Minibinder substitutions against a PH domain-containing protein from Bacteroidota

Target sequence: MFKKLFSSNKSVLSNAEVEAAMTTVDGVKLGESDDMLLYGGFQELNDYLFFEALFVSKKSFKTMDGATIIFKSSKGDLTLPSSIQEFECEYAKPLQRHVAQVSFDIDKSGIKKIQAKSYDSVEFKVKKKVFNLLNVK

Starting binder, 79 residues: MRRRSLSLFPLLSLLAILKFLARRYDSEEVRRAYRIVKRFIRSGGIVDEEEYREYERIYERYGPYLIELVEELKRRRRR

Modelled complex:
Amino acid sequence: MFKKLFSSNKSVLSNAEVEAAMTTVDGVKLGESDDMLLYGGFQELNDYLFFEALFVSKKSFKTMDGATIIFKSSKGDLTLPSSIQEFECEYAKPLQRHVAQVSFDIDKSGIKKIQAKSYDSVEFKVKKKVFNLLNVK
Amino acid sequence: MRRRSLSLFPLLSLLAILKFLARRYDSEEVRRAYRIVKRFIRSGGIVDEEEYREYERIYERYGPYLIELVEELKRRRRR
């Protein structure tokens, strides 16, 4: 009985608790909703530029048809296609979250917009799922 | 008994590389490495010292294939 009470006090981790449990994150926090955390960074390989996104989500996703991320602002949207067609999440049990890294094609002007955090919200579209996140500051 | 923490970014990148290699080559060694990295991701990157050294060996061996993965992805898109 006593041990059951302690077990039942373990609730689903909040986004803040998940972030605390991820002691090392190679990226900048770019967005958050109740269901999803978005971190990102940039990579140049040869002459190709990539936005590398880490999604940490309560809900899983997978696709064989790629995905799109849109950084929305009143001054215009930045729409990036995924670099790959096929990807899926892995469930990280201690985090109680599905995690995925997805690369997106980007150019230098897009990098500057994301680094300056010149957007209000982020929309991630994968198959029939749409995730809407707010900018973080 | 000390736990180490691996960053999810490098782990997920390494998983993609190993998946690419496993599809391209019939190698039990690659498939074993894939399963190990997947386990590290599923543990949230929380590993012990022996697992940390295993990660380092896998990363050293397979990390350089990131370039080959990127070149293959770009080649498929040009078709």

The site is largely a set of target strands and their flanking loops. Binder helix 1 lies across target L54 and V99 to Q101, helix 2 meets target E90, and helix 3 covers target L45, Y48, F50 and I84. All structures and effects described here are predictions, with no binding measurements behind them. Each mutant is built on and compared with the reference, the best design so far, which is initially the starting binder.

1. R42→D in helix 2 and R77→N in helix 3 make predicted binding much weaker. The arginines form salt bridges with target E90 and D105 respectively, and both bridges disappear. N77 hydrogen bonds to target S83 and Q85, while D42 only grazes the surface. Removing positive charge beside acidic residues probably explains the loss.

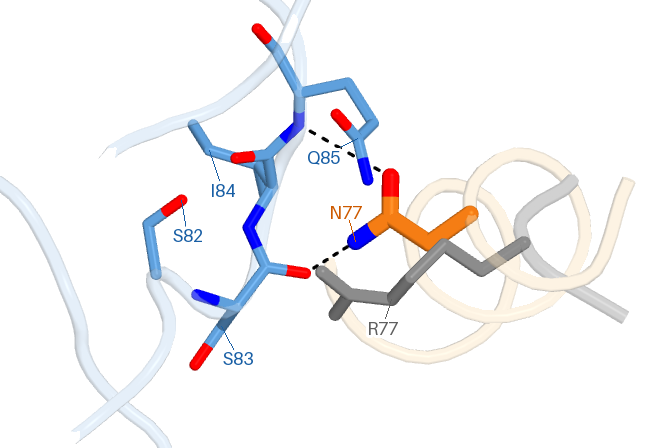
R77→N near target S82 to Q85, with the old binder laid onto the new pose, the old side chain gray, the new one orange and target residues blue. In every panel, a dashed line is a polar contact in that particular model; a bond that most other predictions lack is treated as absent in the text.

2. With L8→G in helix 1 and K74→R in helix 3, predicted binding is much weaker. In the reference, L8 rests on target L54, and K74 lies against target Y48 and F50 while pairing with D105. The mutant has no reliable placement on the target. Glycine removes a hydrophobic side chain and can loosen a helix, which may contribute.

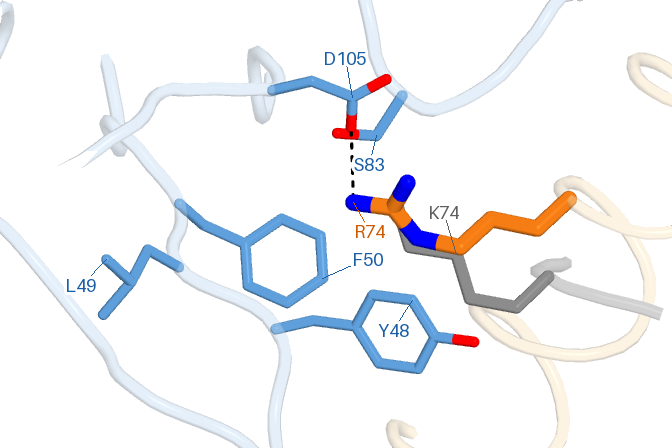
K74→R with target Y48, F50 and D105.

3. L8→M together with E71→S in helix 3 is predicted to weaken binding. Methionine keeps the contact with target L54, but the short serine loses the hydrogen bond that E71 makes to target N46. That bond is the visible cost, although the more flexible methionine may share the blame.

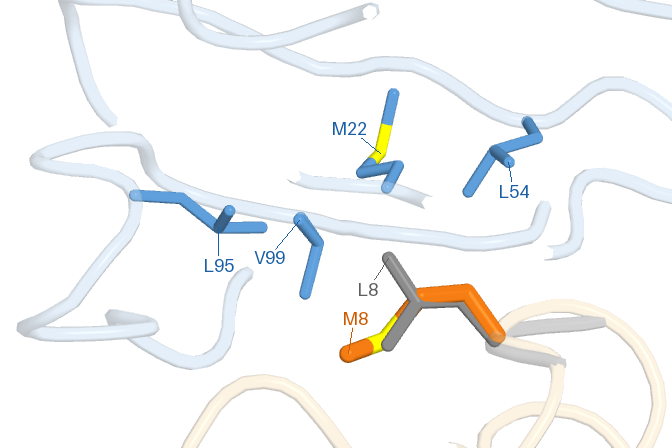
L8→M among target M22, L54, L95 and V99.

4. The helix 1 pair F9→W and K19→S is predicted to be harmful. F9 nestles among target D26, Y39, G40, E52, A53, L54 and Q101. Tryptophan loses D26, A53 and Q101, suggesting that the larger ring fits less well. S19 also gives up the salt bridge from K19 to target E86.

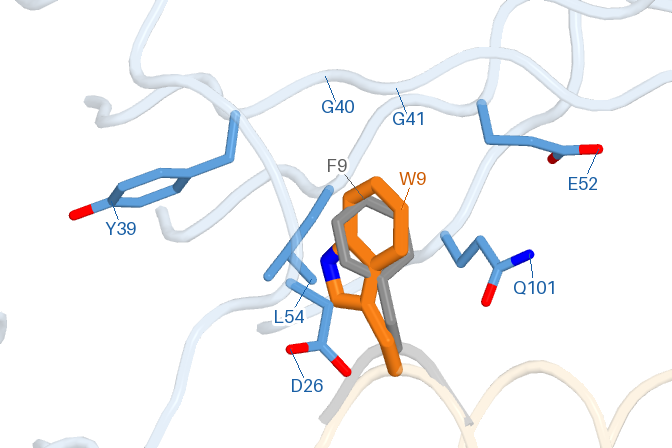
F9→W with target D26, Y39, G40, E52, L54 and Q101.

5. Combining R23→Y in helix 1 with I41→F in helix 2 is predicted to weaken binding greatly. R23 normally pairs with target E86, and I41 sits against target E90. The mutant's position on the target is uncertain, so the contacts cannot show whether lost charge or added bulk matters more.

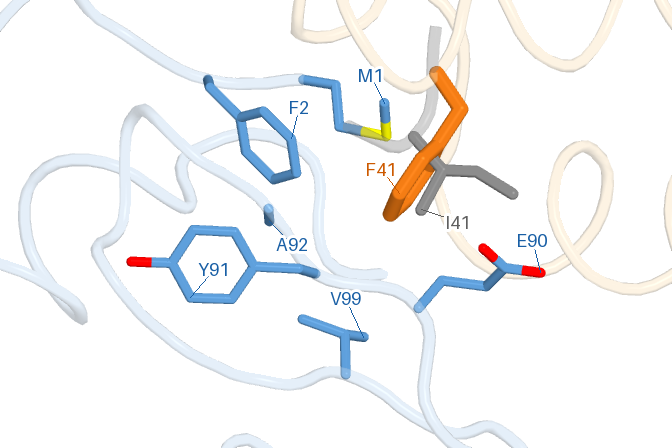
I41→F near target E90, Y91 and A92.

6. For F9→Y with R23→K, predicted binding is weaker. Lysine preserves the salt bridge to target E86. Tyrosine stays in the F9 pocket and adds hydrogen bonds to the target backbone at Y39 to G41 and E52. These bring no net gain, perhaps because burying a hydroxyl costs more than they return.

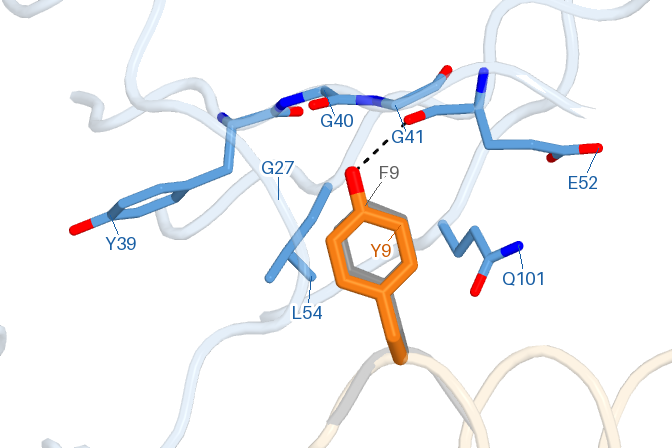
F9→Y beside target Y39, G40, G41 and E52.

7. L8→I plus L73→G in helix 3 is predicted to be very harmful. I8 still touches target L54, but G73 has no side chain to replace the packing of L73 on target I84. Contacts shift elsewhere too, and binder R42 loses its backbone hydrogen bond to target K93. A cavity or a less stable helix 3 could be responsible.

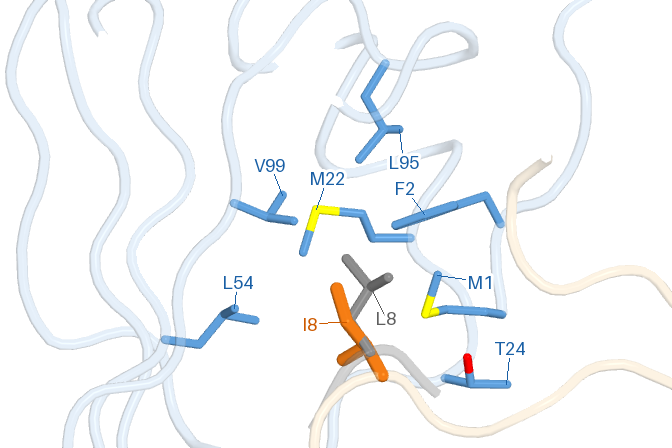
L8→I among target M22, L54, L95 and V99.

8. Substituting L12→Q in helix 1 and L73→M leaves predicted binding much weaker. L12 covers target V99, A100 and Q101, whereas glutamine trades the packing on V99 for a hydrogen bond to its backbone. M73 retains target I84, and binder E71 lets go of target N46. A polar amide probably suits the nonpolar patch under position 12 poorly.

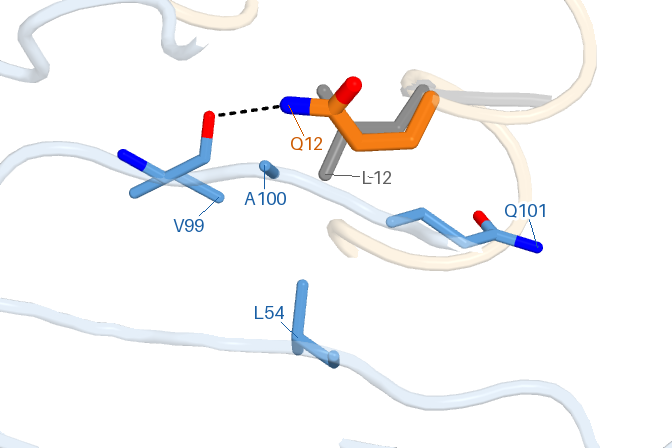
L12→Q over target V99, A100 and Q101.

9. L8→Y and the loop substitution G44→W are predicted to weaken binding sharply. In the reference, L8 contacts target L54, and G44 just brushes target A92, P94 and L95. No dependable pose emerges for the mutant. Tryptophan may crowd the loop, or the tyrosine hydroxyl may be unwelcome in hydrophobic surroundings.

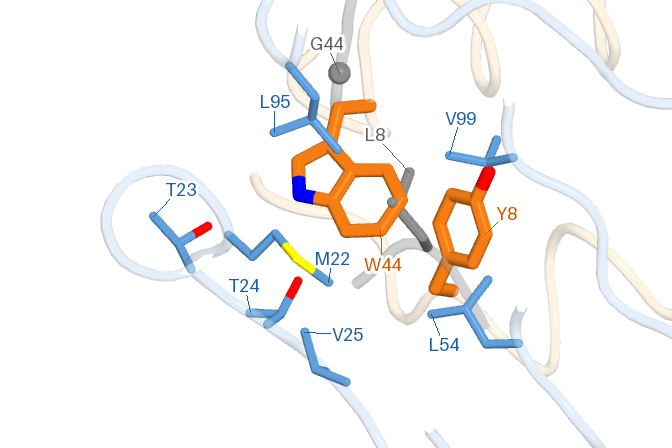
G44→W and L8→Y, with target M22, L54, L95 and V99.

10. R23→Y with K38→R in helix 2 is predicted to be harmless, though no improvement, and the reference stays. Arginine reproduces the packing and salt bridge of K38 at target E90. Y23 loses the bridge to target E86, which thus appears dispensable here. This points to I41→F as the likelier problem in mutant 5.

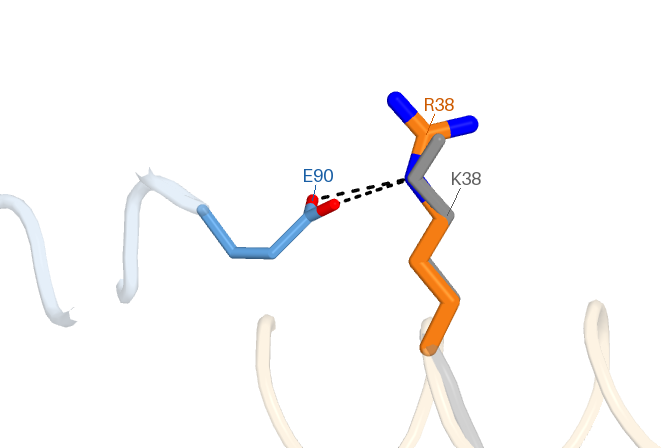
K38→R beside target E90.

11. With L6→I in the N-terminal loop and L8→F, predicted binding is stronger. Neither residue at position 6 makes a lasting target contact. F8 extends the leucine's contact with target L54 to M22, A92, L95 and V99, so fuller coverage of this hydrophobic patch is the likely reason. Both substitutions carry forward into the new reference.

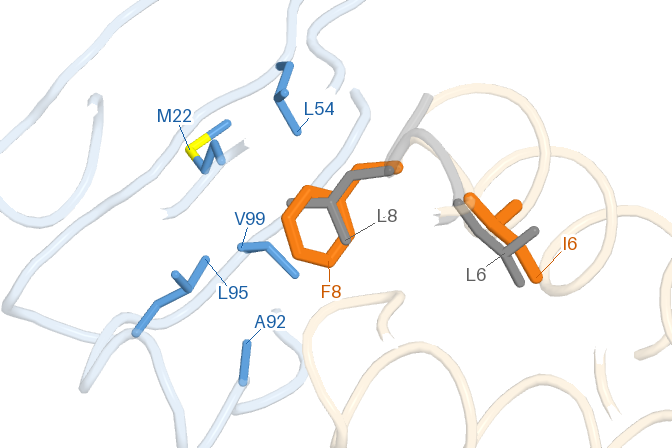
L8→F and L6→I, with target M22, L54, A92, L95 and V99.

12. F8→I and R77→W together are predicted to be very harmful. Of the patch that F8 covers, isoleucine reaches only target V99. W77 lies along target S83 to Q85 but cannot replace the salt bridge from R77 to D105. Both losses plausibly count.

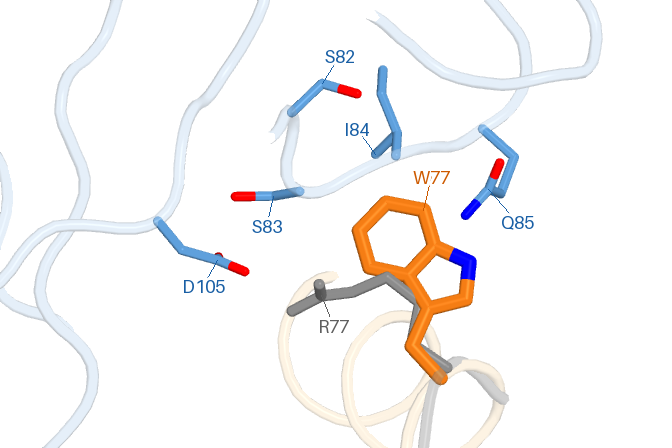
R77→W with target S83, I84, Q85 and D105.

13. When F8→E accompanies G44→F, predicted binding is far weaker. The mutant cannot be placed with confidence. Glutamate would put a charge on the hydrophobic patch around target L54 and L95. As in mutant 9, a large ring also replaces the glycine near target P94, so either substitution could be the cause.

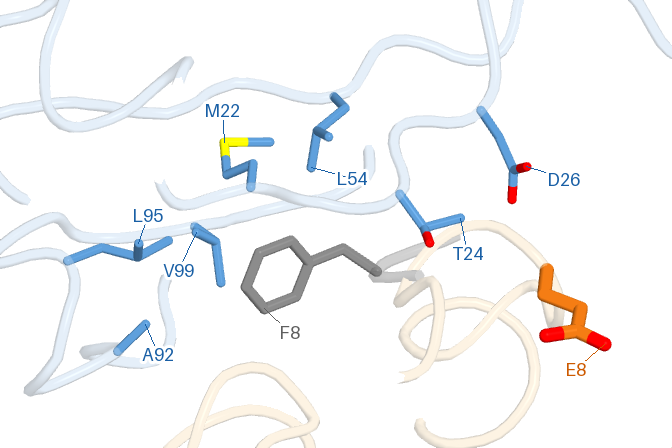
F8→E near target L54, L95 and V99, with the mutant laid onto the earlier design's pose.

14. The helix 3 pair V70→W and K74→R is predicted to weaken binding. W70 keeps the valine's contacts with target L45 and F50 and adds S83, I84 and S103. R74 retains the bridge to target D105 but loses the lysine's packing on Y48 and F50. The larger side chains may compete for space, as they sit a helical turn apart.

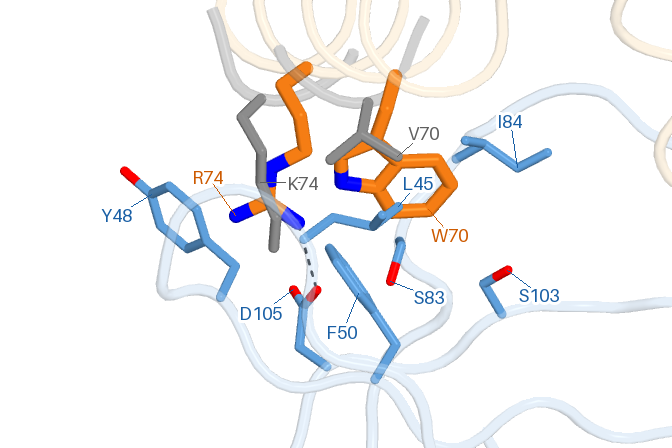
V70→W and K74→R with target L45, Y48, F50, I84 and D105.

15. L12→I with V70→K gives much weaker predicted binding. I12 touches the same target residues as leucine, V99 to Q101. K70 stays on target L45 and F50, adding a salt bridge to E52 and a hydrogen bond to S103. The contacts alone do not explain the drop, but partly burying a charge is costly, and isoleucine favors helices less than leucine does.

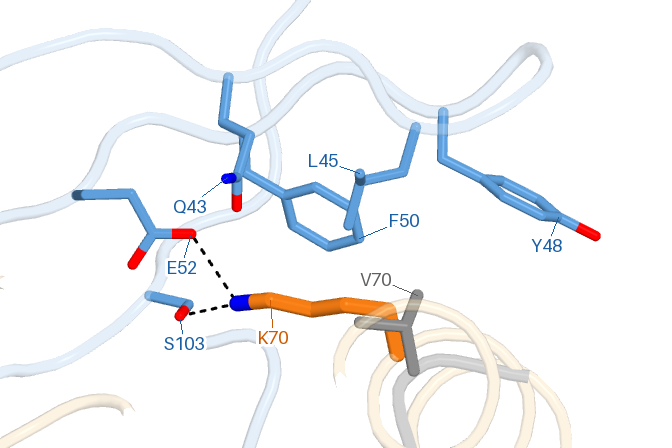
V70→K with target L45, F50, E52 and S103.

16. L12→F and A16→Y, both in helix 1, are predicted to strengthen binding. F12 covers target V99 to Q101 with a larger nonpolar surface. Where A16 makes no stable contact, Y16 reaches target I84 and F87 and hydrogen bonds to the Q101 backbone. The rings probably fill unused space, though their separate contributions are unknown. This mutant becomes the reference.

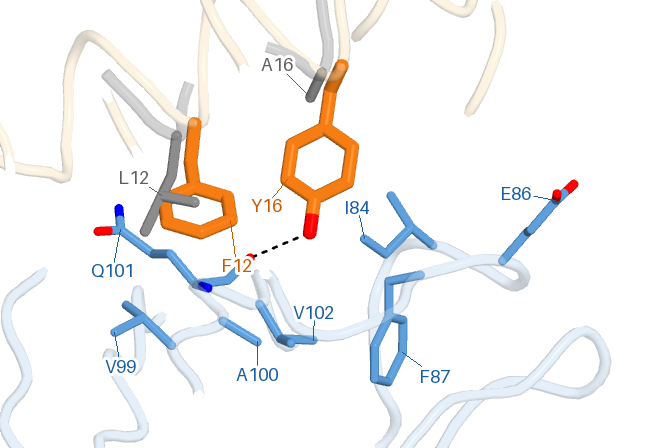
L12→F and A16→Y with target I84, F87 and V99 to Q101.

17. L15→K in helix 1 and K38→Y leave predicted binding about the same. L15 scarcely reaches target E90, whereas K15 packs against it and forms a salt bridge. Y38 keeps only the packing on E90, and binder R42 loses its bridge too. The new lysine may compensate by supplying charge from another helix. Neither substitution is kept.

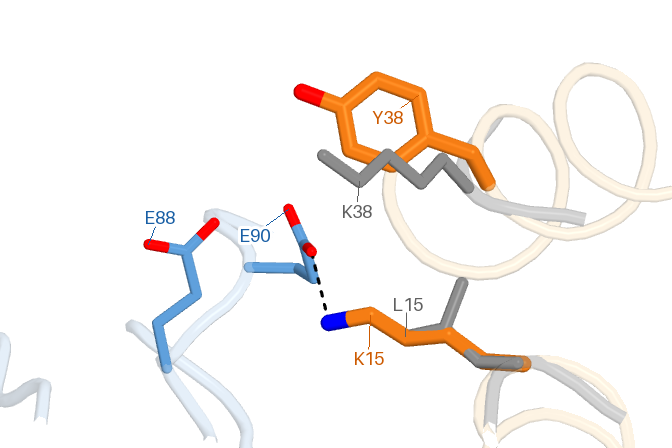
K38→Y and L15→K beside target E88 and E90.

18. The reversions F8→L and F12→L are predicted to be harmful. L8 holds target L54 and V99 but loses L95, while L12 touches the same target residues as F12. Since Y16 is still present, the result supports a role for at least one of the phenylalanines, presumably through fuller packing.

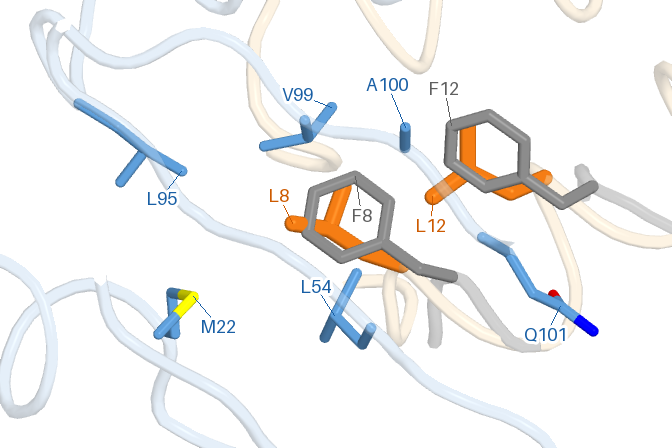
F8→L and F12→L with target L54, L95 and V99 to Q101.

19. S7→D in the N-terminal loop and L73→V produce no clear change in predicted binding. S7 touches target T24 and hydrogen bonds to D26, while aspartate bonds to the backbone of target V25 and D26. V73 maintains the packing on target I84. Both seem to be adequate replacements, but the reference is retained.

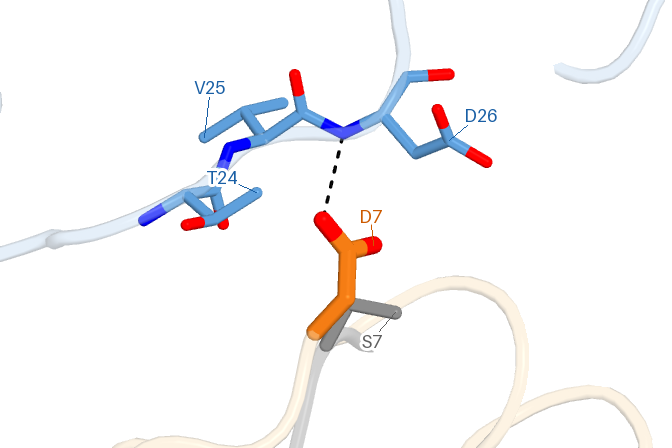
S7→D beside target T24, V25 and D26.

The best design overall is mutant 16, which carries L6→I, L8→F, L12→F and A16→Y. Its modelled interface is confident, and its predicted binding is stronger than that of the starting binder.

Final sequence: MRRRSISFFPLFSLLYILKFLARRYDSEEVRRAYRIVKRFIRSGGIVDEEEYREYERIYERYGPYLIELVEELKRRRRR

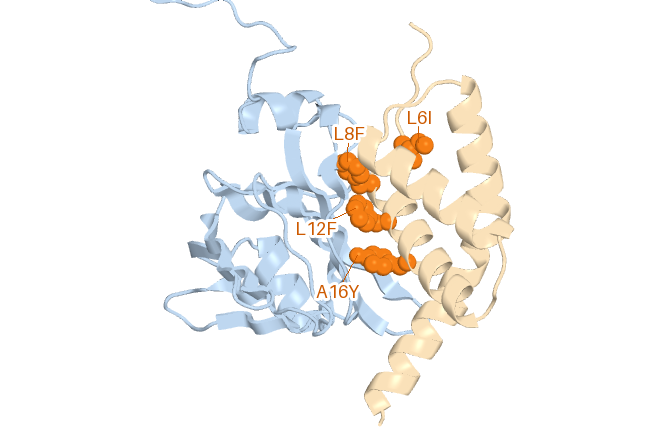
The final complex, with the target pale blue, the binder pale orange and side chains that differ from the start as orange spheres.

Against this target, the predictions favor an aromatic face on binder helix 1. Phenylalanine suits position 8 on target L54, L95 and V99, position 9 between target D26, E52 and Q101, and position 12 over target V99 to Q101. Tyrosine at 16 extends that face to target I84 and F87. Helix 3 does best with compact nonpolar residues: valine at 70 against target F50, and leucine or valine at 73 against target I84.

Around this core, the predictions favor positive charge facing target E86, E90 and D105, supplied by binder K19, K38, R42 and R77, along with K74 packed on target Y48. There is some latitude, since the bridge from binder R23 appears optional and the charge facing target E90 can apparently come from position 15.

Because substitutions come in pairs, the cautions are inferences. The predictions disfavor polar or charged residues at binder positions 8, 12 and 70, tyrosine or tryptophan at 9, glycine at 8 or 73, large rings at 41, 44 or 70, and removal of the positive charge at 77. Extra hydrogen bonds or salt bridges are not expected to make up for a poorer fit in the hydrophobic core.